Scientist: The target is PhnH, a phosphonate C-P lyase system protein from Hyphomicrobiales, with this sequence: MNIASPPSLAPRPAPGTVHADAQAFRGLLRALSRPGEIVALAGRAEPACPLPPAVAAIAHCLLDFDTPVWLDAVFRVAAVRRYLELACAAPLAEEPGAASFALIGGVDAMPPLEAFRPGEPNDPDRSATLVLCVASLVGGSPVRLLGPGIKTSTTLSPEGLPAWFWPAWDRNSRSFPLGVDILVTDGACVVGLPRTTRRS

The starting binder is this nanobody: QVQLQESGGGLVQAGGSLRLSCAASGSTFNIFAMGWYRQAPGKQRELVAVIYRRFKYYADSVKGRFTISRDNAKNTVYLQMDSLRPEDTAVYYCNALVVGDGPEEYWGQGTQVTVSS

Structure prediction before any mutation:
Amino acid sequence: MNIASPPSLAPRPAPGTVHADAQAFRGLLRALSRPGEIVALAGRAEPACPLPPAVAAIAHCLLDFDTPVWLDAVFRVAAVRRYLELACAAPLAEEPGAASFALIGGVDAMPPLEAFRPGEPNDPDRSATLVLCVASLVGGSPVRLLGPGIKTSTTLSPEGLPAWFWPAWDRNSRSFPLGVDILVTDGACVVGLPRTTRRS
Amino acid sequence: QVQLQESGGGLVQAGGSLRLSCAASGSTFNIFAMGWYRQAPGKQRELVAVIYRRFKYYADSVKGRFTISRDNAKNTVYLQMDSLRPEDTAVYYCNALVVGDGPEEYWGQGTQVTVSS
Repeated sequence: MNIASPPSLAPRPAPGTVHADAQAFRGLLRALSRPGEIVALAGRAEPACPLPPAVAAIAHCLLDFDTPVWLDAVFRVAAVRRYLELACAAPLAEEPGAASFALIGGVDAMPPLEAFRPGEPNDPDRSATLVLCVASLVGGSPVRLLGPGIKTSTTLSPEGLPAWFWPAWDRNSRSFPLGVDILVTDGACVVGLPRTTRRS
Repeated sequence: QVQLQESGGGLVQAGGSLRLSCAASGSTFNIFAMGWYRQAPGKQRELVAVIYRRFKYYADSVKGRFTISRDNAKNTVYLQMDSLRPEDTAVYYCNALVVGDGPEEYWGQGTQVTVSS
């Protein structure tokens, strides 16, 4: 089900750059509007891209000159900085608290969720969106999720998140309408965890 | 339970500008994303622009010419259309993605935009 487009019986045209970007953006909206559902993102076929394909797709869809990006130690390298500046026009944030967007390749050493912007009472949409790279979206310890976009409940079992992650997520969910939103990726697929999603 | 009402369409010369508005009413707290689609005669409806929180997406055919924006106080989304071309002629539809148990889409009735040479 396409969340950003009307229902259509016609197949989409064969991919070009234009159609791949639109498909990737609709995939992101699907992942965020159906939390816990694993969504394959249309990759970007760019030579020497320093980002995993799904991370690059997310960056192209969501970043611009108004979205400061914080990079963890894994991504804080010259090739990634140059790519984000040239391809996305995104400025870099020096601290998690100054970022609209965070790319986190080493989740074992990620900052606490509270280090990022939770938004403001008069503008919760100013919260940070975090992209967490994990080894796999399946095969880890299962968690049960509830909330908008989930009919009853769903199960997600990402591999590699730090032990403190889910307790921190519980606190983030309880801060609604404030809080961060999270995209978890294995490099090819993505799962959305908007701040409205709770662990049961 | 979201109603969408478009306004601002009309006839304009090539190179001109129009601003479309879409006012949302009803259960607007659950609106996840809003956007604009267009449909020219004999063609499929196509995505023009989407706003999701502060993030914006544009179809390549309109990048640099169209701007989507949102006024949360008025529950209204806008499409500023500059440097209009005859190929922009279409019925423009407002769309809202509303998330409850699962995503639901709501559509406005559409507003005609006609760009003459």

Colleague: The structures and effects we discuss are computed predictions, plausible but not verified by measurement.

Scientist: With residues numbered sequentially along each chain, the first mutant is R54I. What does it do?

Colleague: Binder R54, in CDR2, lies near two other positive side chains, target R117 and R126. Isoleucine is predicted to improve binding, so this mutant becomes the working design. The nanobody settles differently, with I54 against target D125 and R126, although binder R53 loses its salt bridge to D125. Relief of charge repulsion probably outweighs that loss.

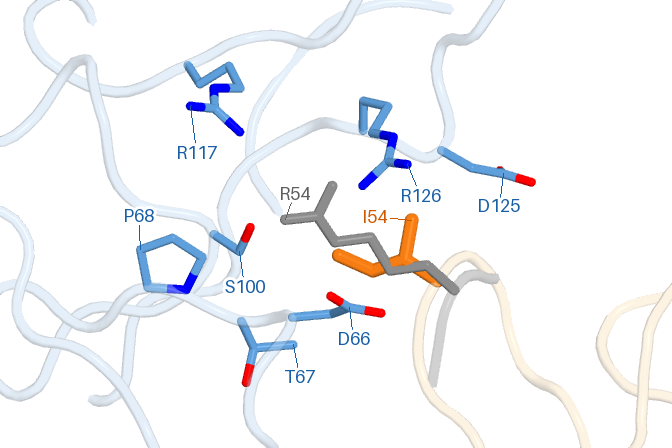
R54I near target R117, D125 and R126, with the old side chain in gray, the new one in orange and target residues in blue. The close-ups each come from a single predicted structure, whose polar contacts are dashed; the text goes by what most predictions agree on, which may be fewer bonds.

Scientist: What about adding F55V/P103A?

Colleague: In CDR2, F55 rests against target L62, T67, F101 and T129, while P103 in CDR3 contacts target S33 and R34. The double mutant is predicted to bind better, and both substitutions are kept.

V55 retains only the L62 contact, and A103 only S33. The binder repositions, bringing its L97, V99 and D101 against target S33, G149 and K151, respectively, while D101 loses backbone hydrogen bonds to target I150 and K151. Smaller side chains may let the loops seat more comfortably, but neither substitution can be credited alone.

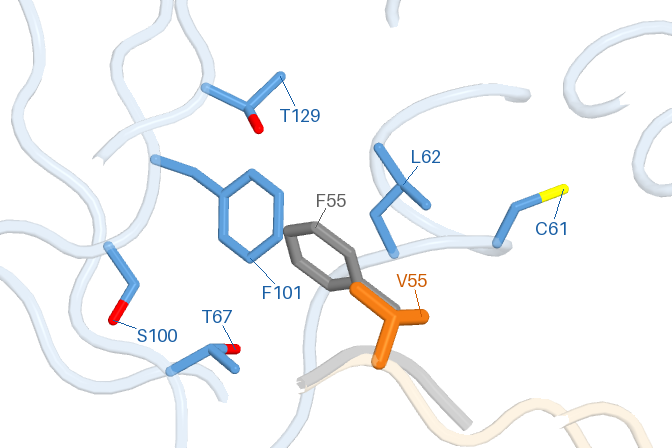
F55V with target L62, T67, F101 and T129.

Scientist: And A33I, in CDR1?

Colleague: The binder's alanine only grazes target L29. With isoleucine, predicted binding is greatly reduced, so A33 stays. The mutant cannot be placed reliably on the target, which leaves no new contacts to interpret. One possibility is that a bulky, branched side chain does not fit where a methyl group does.

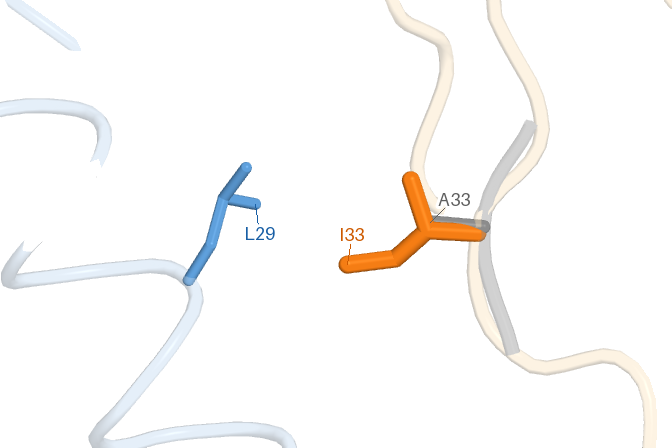
A33I beside target L29.

Scientist: How does F32L fare, one position earlier?

Colleague: Binder F32 lies against L32 and S33 on a target helix. Leucine is predicted to be harmless but brings no clear gain, and the working design keeps phenylalanine. The leucine touches the same residues, suggesting that another sizeable hydrophobic group can do this job. Elsewhere, binder D101 regains its backbone hydrogen bonds with target I150 and K151 but loses a bond to the backbone of T152, and binder V99 leaves target G149.

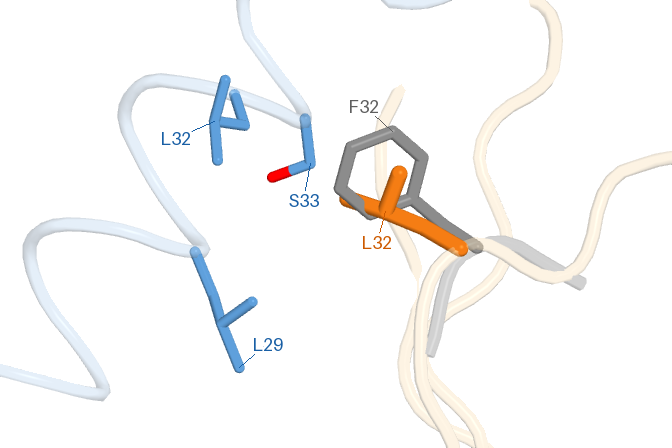
F32L with target L29, L32 and S33.

Scientist: What happens with F32H?

Colleague: This replaces the same phenyl ring against target L32 and S33. It is predicted to impair binding and is not kept. Histidine maintains the S33 contact but loses target L32. The changes in CDR3 match those seen with leucine, so the likely difference is local: a more polar ring is a poorer partner for the target's leucine.

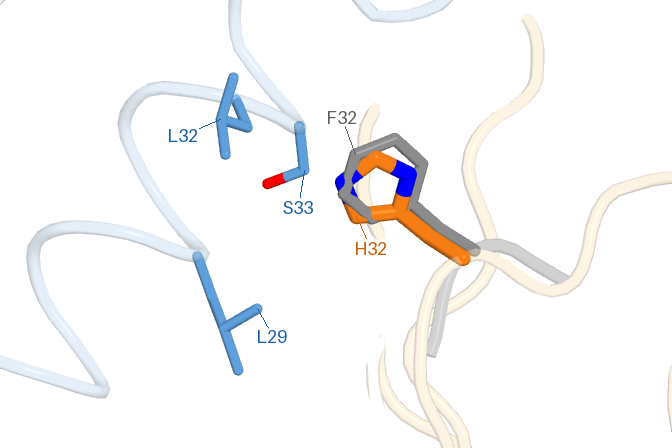
F32H with target L29, L32 and S33.

Scientist: What does G102S do in CDR3?

Colleague: G102 makes only glancing contact with the target loop at G149, I150 and K151. Predicted binding is essentially unchanged, and glycine remains. Serine just brushes G149. Binder D101 gains a backbone hydrogen bond with target I150 but loses its contacts with K151 and T152, while binder V99 parts from G149. This edge of the interface seems able to rearrange at little cost.

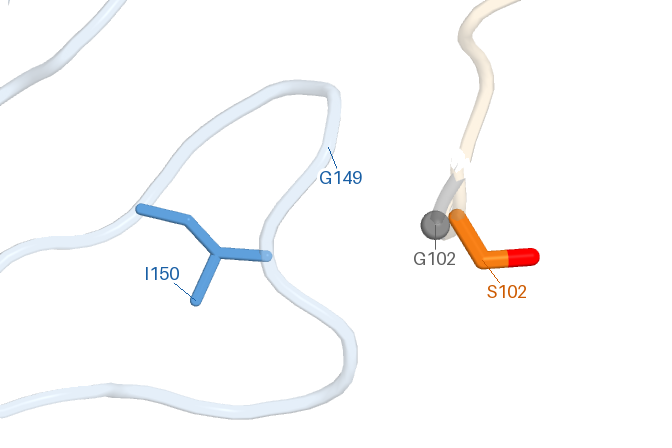
G102S near target G149 and I150.

Scientist: Back in CDR2, what about Y57F?

Colleague: Y57 leans on target F25, in a helix. Removing its hydroxyl is predicted to be helpful, and Y57F joins the working design. Phenylalanine contacts target D21, A22 and C61 as well as F25. Binder A103 also gains a backbone hydrogen bond to target R34, though the contacts of binder V99 with target G149 and binder D101 with target T152 disappear. Without a hydroxyl that needs room and a polar partner, the ring probably nestles more closely into this patch.

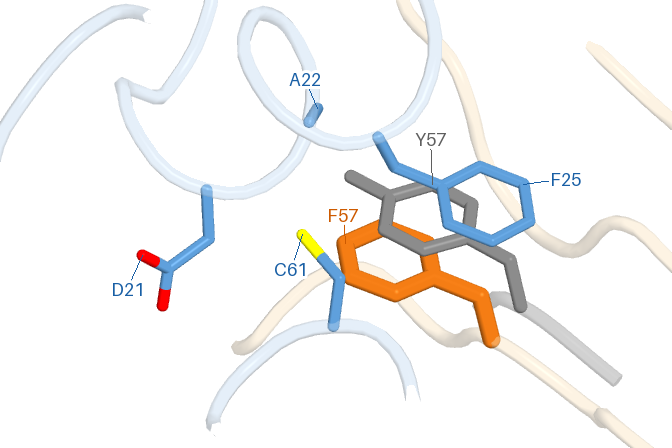
Y57F among target D21, A22, F25 and C61.

Scientist: How about G100R?

Colleague: G100, in CDR3, forms a backbone-to-backbone hydrogen bond with target G149. The mutant is predicted to bind about as well as the working design, which keeps glycine. Arginine makes the same bond and adds no contact. Because the interaction uses main-chain atoms, the side chain probably matters little.

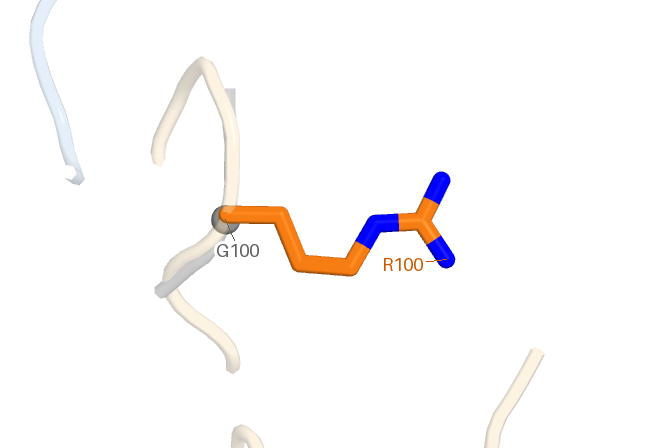
G100R, with no target residue near enough to be drawn.

Scientist: What is the effect of F57L?

Colleague: It removes the ring that meets target D21, A22, F25 and C61. This mutant is predicted to bind much worse, so F57 stays. Leucine reaches F25 and C61 but not D21 or A22. The nanobody also moves, bringing its F32 and L97 onto target L29 and taking framework L47 off target R26. Hydrophobicity alone seems insufficient here, and the patch may need the breadth of a flat ring.

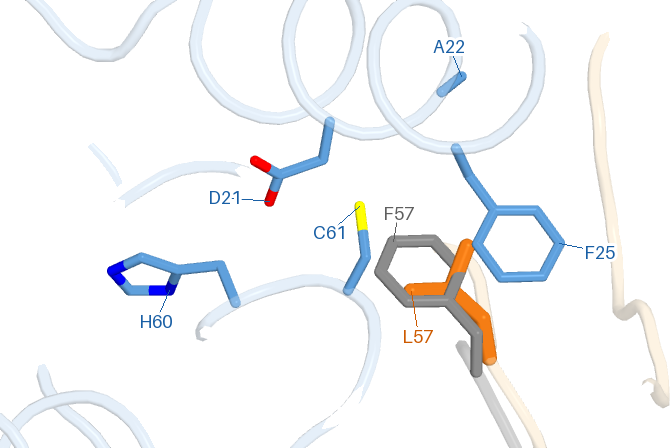
F57L with target D21, A22, F25, H60 and C61.

Scientist: And the pair F57G/E104Q?

Colleague: F57 occupies that same patch around target F25, whereas E104 in CDR3 has no consistent partner on the target. Together the substitutions are predicted to be very harmful, and neither is carried forward. Glycine scarcely reaches F25, and Q104 finds no lasting contact either. The binder changes position, and its A103 loses the hydrogen bond to target R34. Losing the ring is the likelier cause, given F57L, but a contribution from E104Q cannot be excluded.

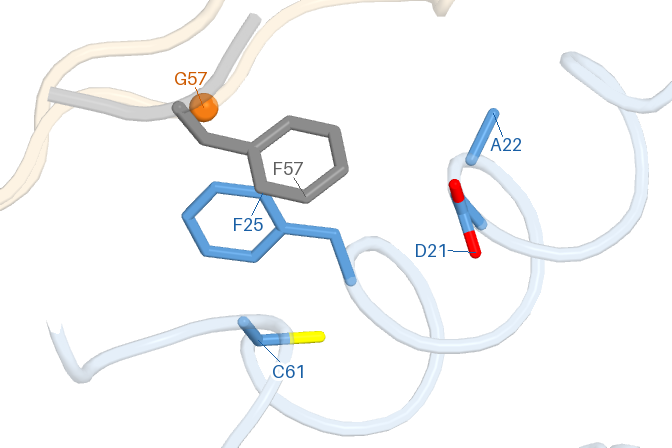
F57G with target D21, A22, F25 and C61.

Scientist: What comes of Y52D/G100T?

Colleague: Y52, in CDR2, covers target L29 and L32, and binder G100 has its backbone bond to target G149. Predicted binding is sharply reduced, so the working design stands. T100 preserves the backbone bond, but D52 only skims L29. Binder A33 and L47 also lose contact with target L29 and R26, respectively. Putting a short, charged group beside two leucines is the probable problem, especially as position 100 tolerates arginine, although this mutant does not separate the two effects.

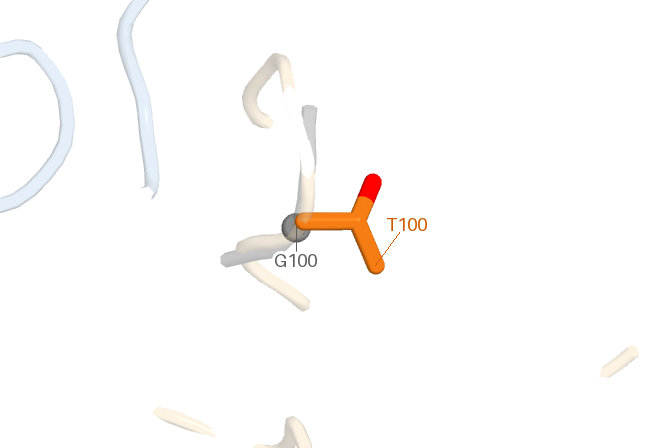
G100T, with no target residue close enough to appear.

Scientist: Returning to position 57, what does F57M do?

Colleague: Binder F57 spans target D21, A22, F25 and C61. With methionine in its place, the nanobody is predicted to bind far worse, and the working design keeps phenylalanine. M57 touches D21 and F25 but misses A22 and C61. Binder V55 and D60 gain contacts with target F25 and V18, respectively, while binder L47 comes away from target R26. A flexible hydrophobic chain, like leucine's branched one, apparently cannot cover this patch as the ring does.

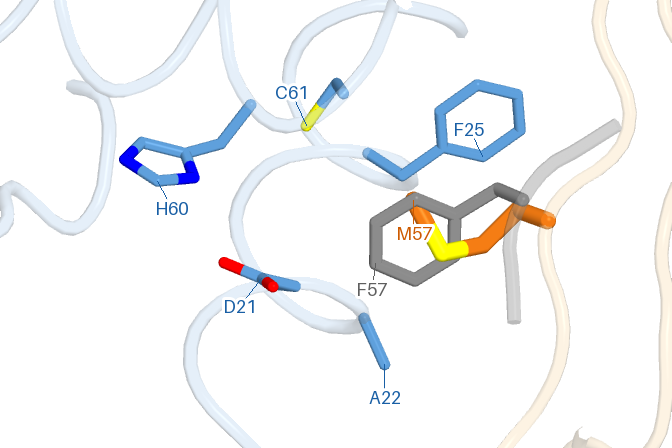
F57M with target D21, A22, F25, H60 and C61.

Scientist: What about Y52N by itself?

Colleague: Again the tyrosine over target L29 and L32 is replaced. Asparagine is predicted to impair binding severely, and Y52 is retained. N52 has no persistent contact with the target. Binder I54 picks up target L32, T129 and D181, but binder A33, L47 and A103 lose target L29, R26 and S33, respectively. Since asparagine is neutral, charge cannot be the whole explanation at this position. The large ring's cover of the leucines is probably what matters.

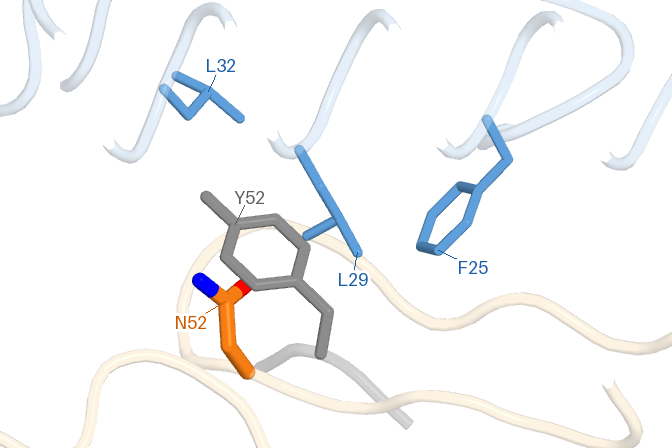
Y52N near target F25, L29 and L32.

Scientist: How does I54H compare with the working design?

Colleague: At this stage, binder I54 sits against target D125. Histidine leaves predicted binding about the same, so isoleucine stays. H54 keeps that contact and adds a hydrogen bond to target D123, while binder F57 loses touch with target C61. Histidine is mostly uncharged near neutral pH, which fits the idea that arginine's drawback here is its positive charge.

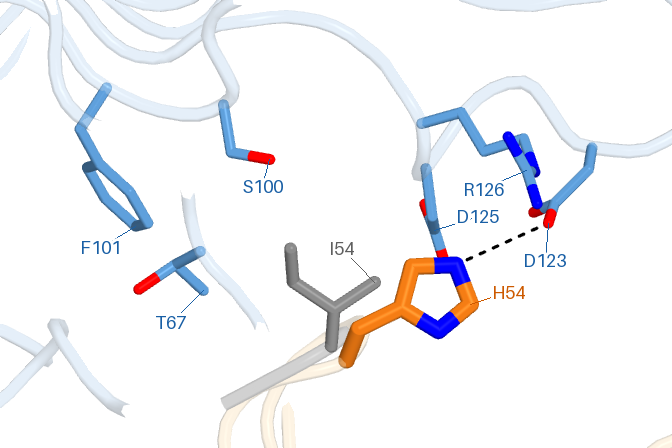
I54H near target D123, D125 and R126.

Scientist: And L97E, in CDR3?

Colleague: L97 rests against target S33. Glutamate is predicted to be very harmful and is not adopted. Yet E97 forms a hydrogen bond to S33 and a salt bridge with target R34, so the contacts alone do not explain the result. Stripping water from a carboxylate at the interface may cost more than those bonds repay.

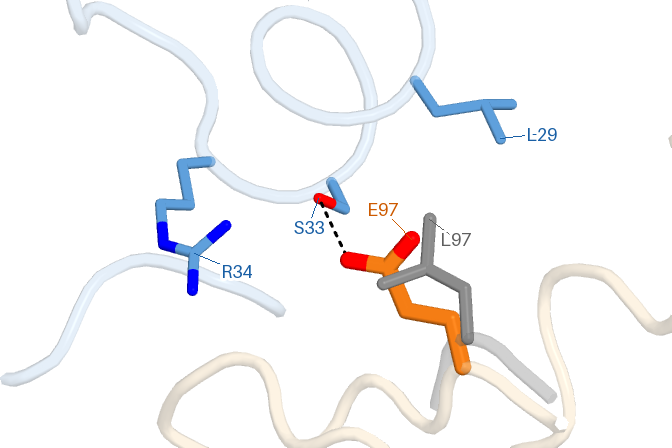
L97E with target L29, S33 and R34.

Scientist: Which design comes out best overall?

Colleague: The one carrying R54I/F55V/Y57F/P103A. It is predicted to bind far better than the starting nanobody, and its interface is modelled with confidence: QVQLQESGGGLVQAGGSLRLSCAASGSTFNIFAMGWYRQAPGKQRELVAVIYRIVKFYADSVKGRFTISRDNAKNTVYLQMDSLRPEDTAVYYCNALVVGDGAEEYWGQGTQVTVSS

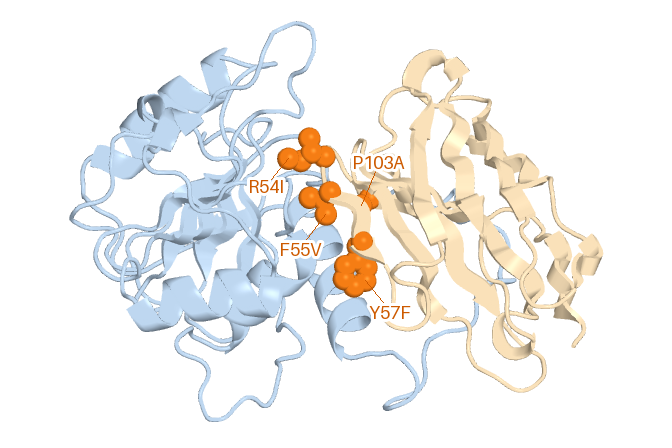
The whole final complex, with the target in pale blue, the binder in pale orange and the side chains changed by R54I/F55V/Y57F/P103A as orange spheres.

Scientist: So what does this target want from a binder?

Colleague: The predictions favor aromatic rings against its helical surface: phenylalanine at binder position 57 for the patch around target F25, and tyrosine at 52 for target L29 and L32. Around these, they favor a binder with phenylalanine or leucine at 32, a small alanine at 33, leucine at 97 and an uncharged residue at 54. Valine at 55 and alanine at 103 are favored as a pair.

Polar contacts complete the modelled interface, including salt bridges from binder R53, R70 and E105 to target D181, D125 and R26, respectively, though no mutant tests those binder residues. CDR3 holds the target loop at G149 and K151 through backbone hydrogen bonds, and the single substitutions at binder positions 100 and 102 make little difference.

The predictions argue against giving up the binder's rings at 52 or 57, adding bulk at 33, or placing histidine at 32, a positive charge at 54 or a negative one at 97, even when that creates a new salt bridge.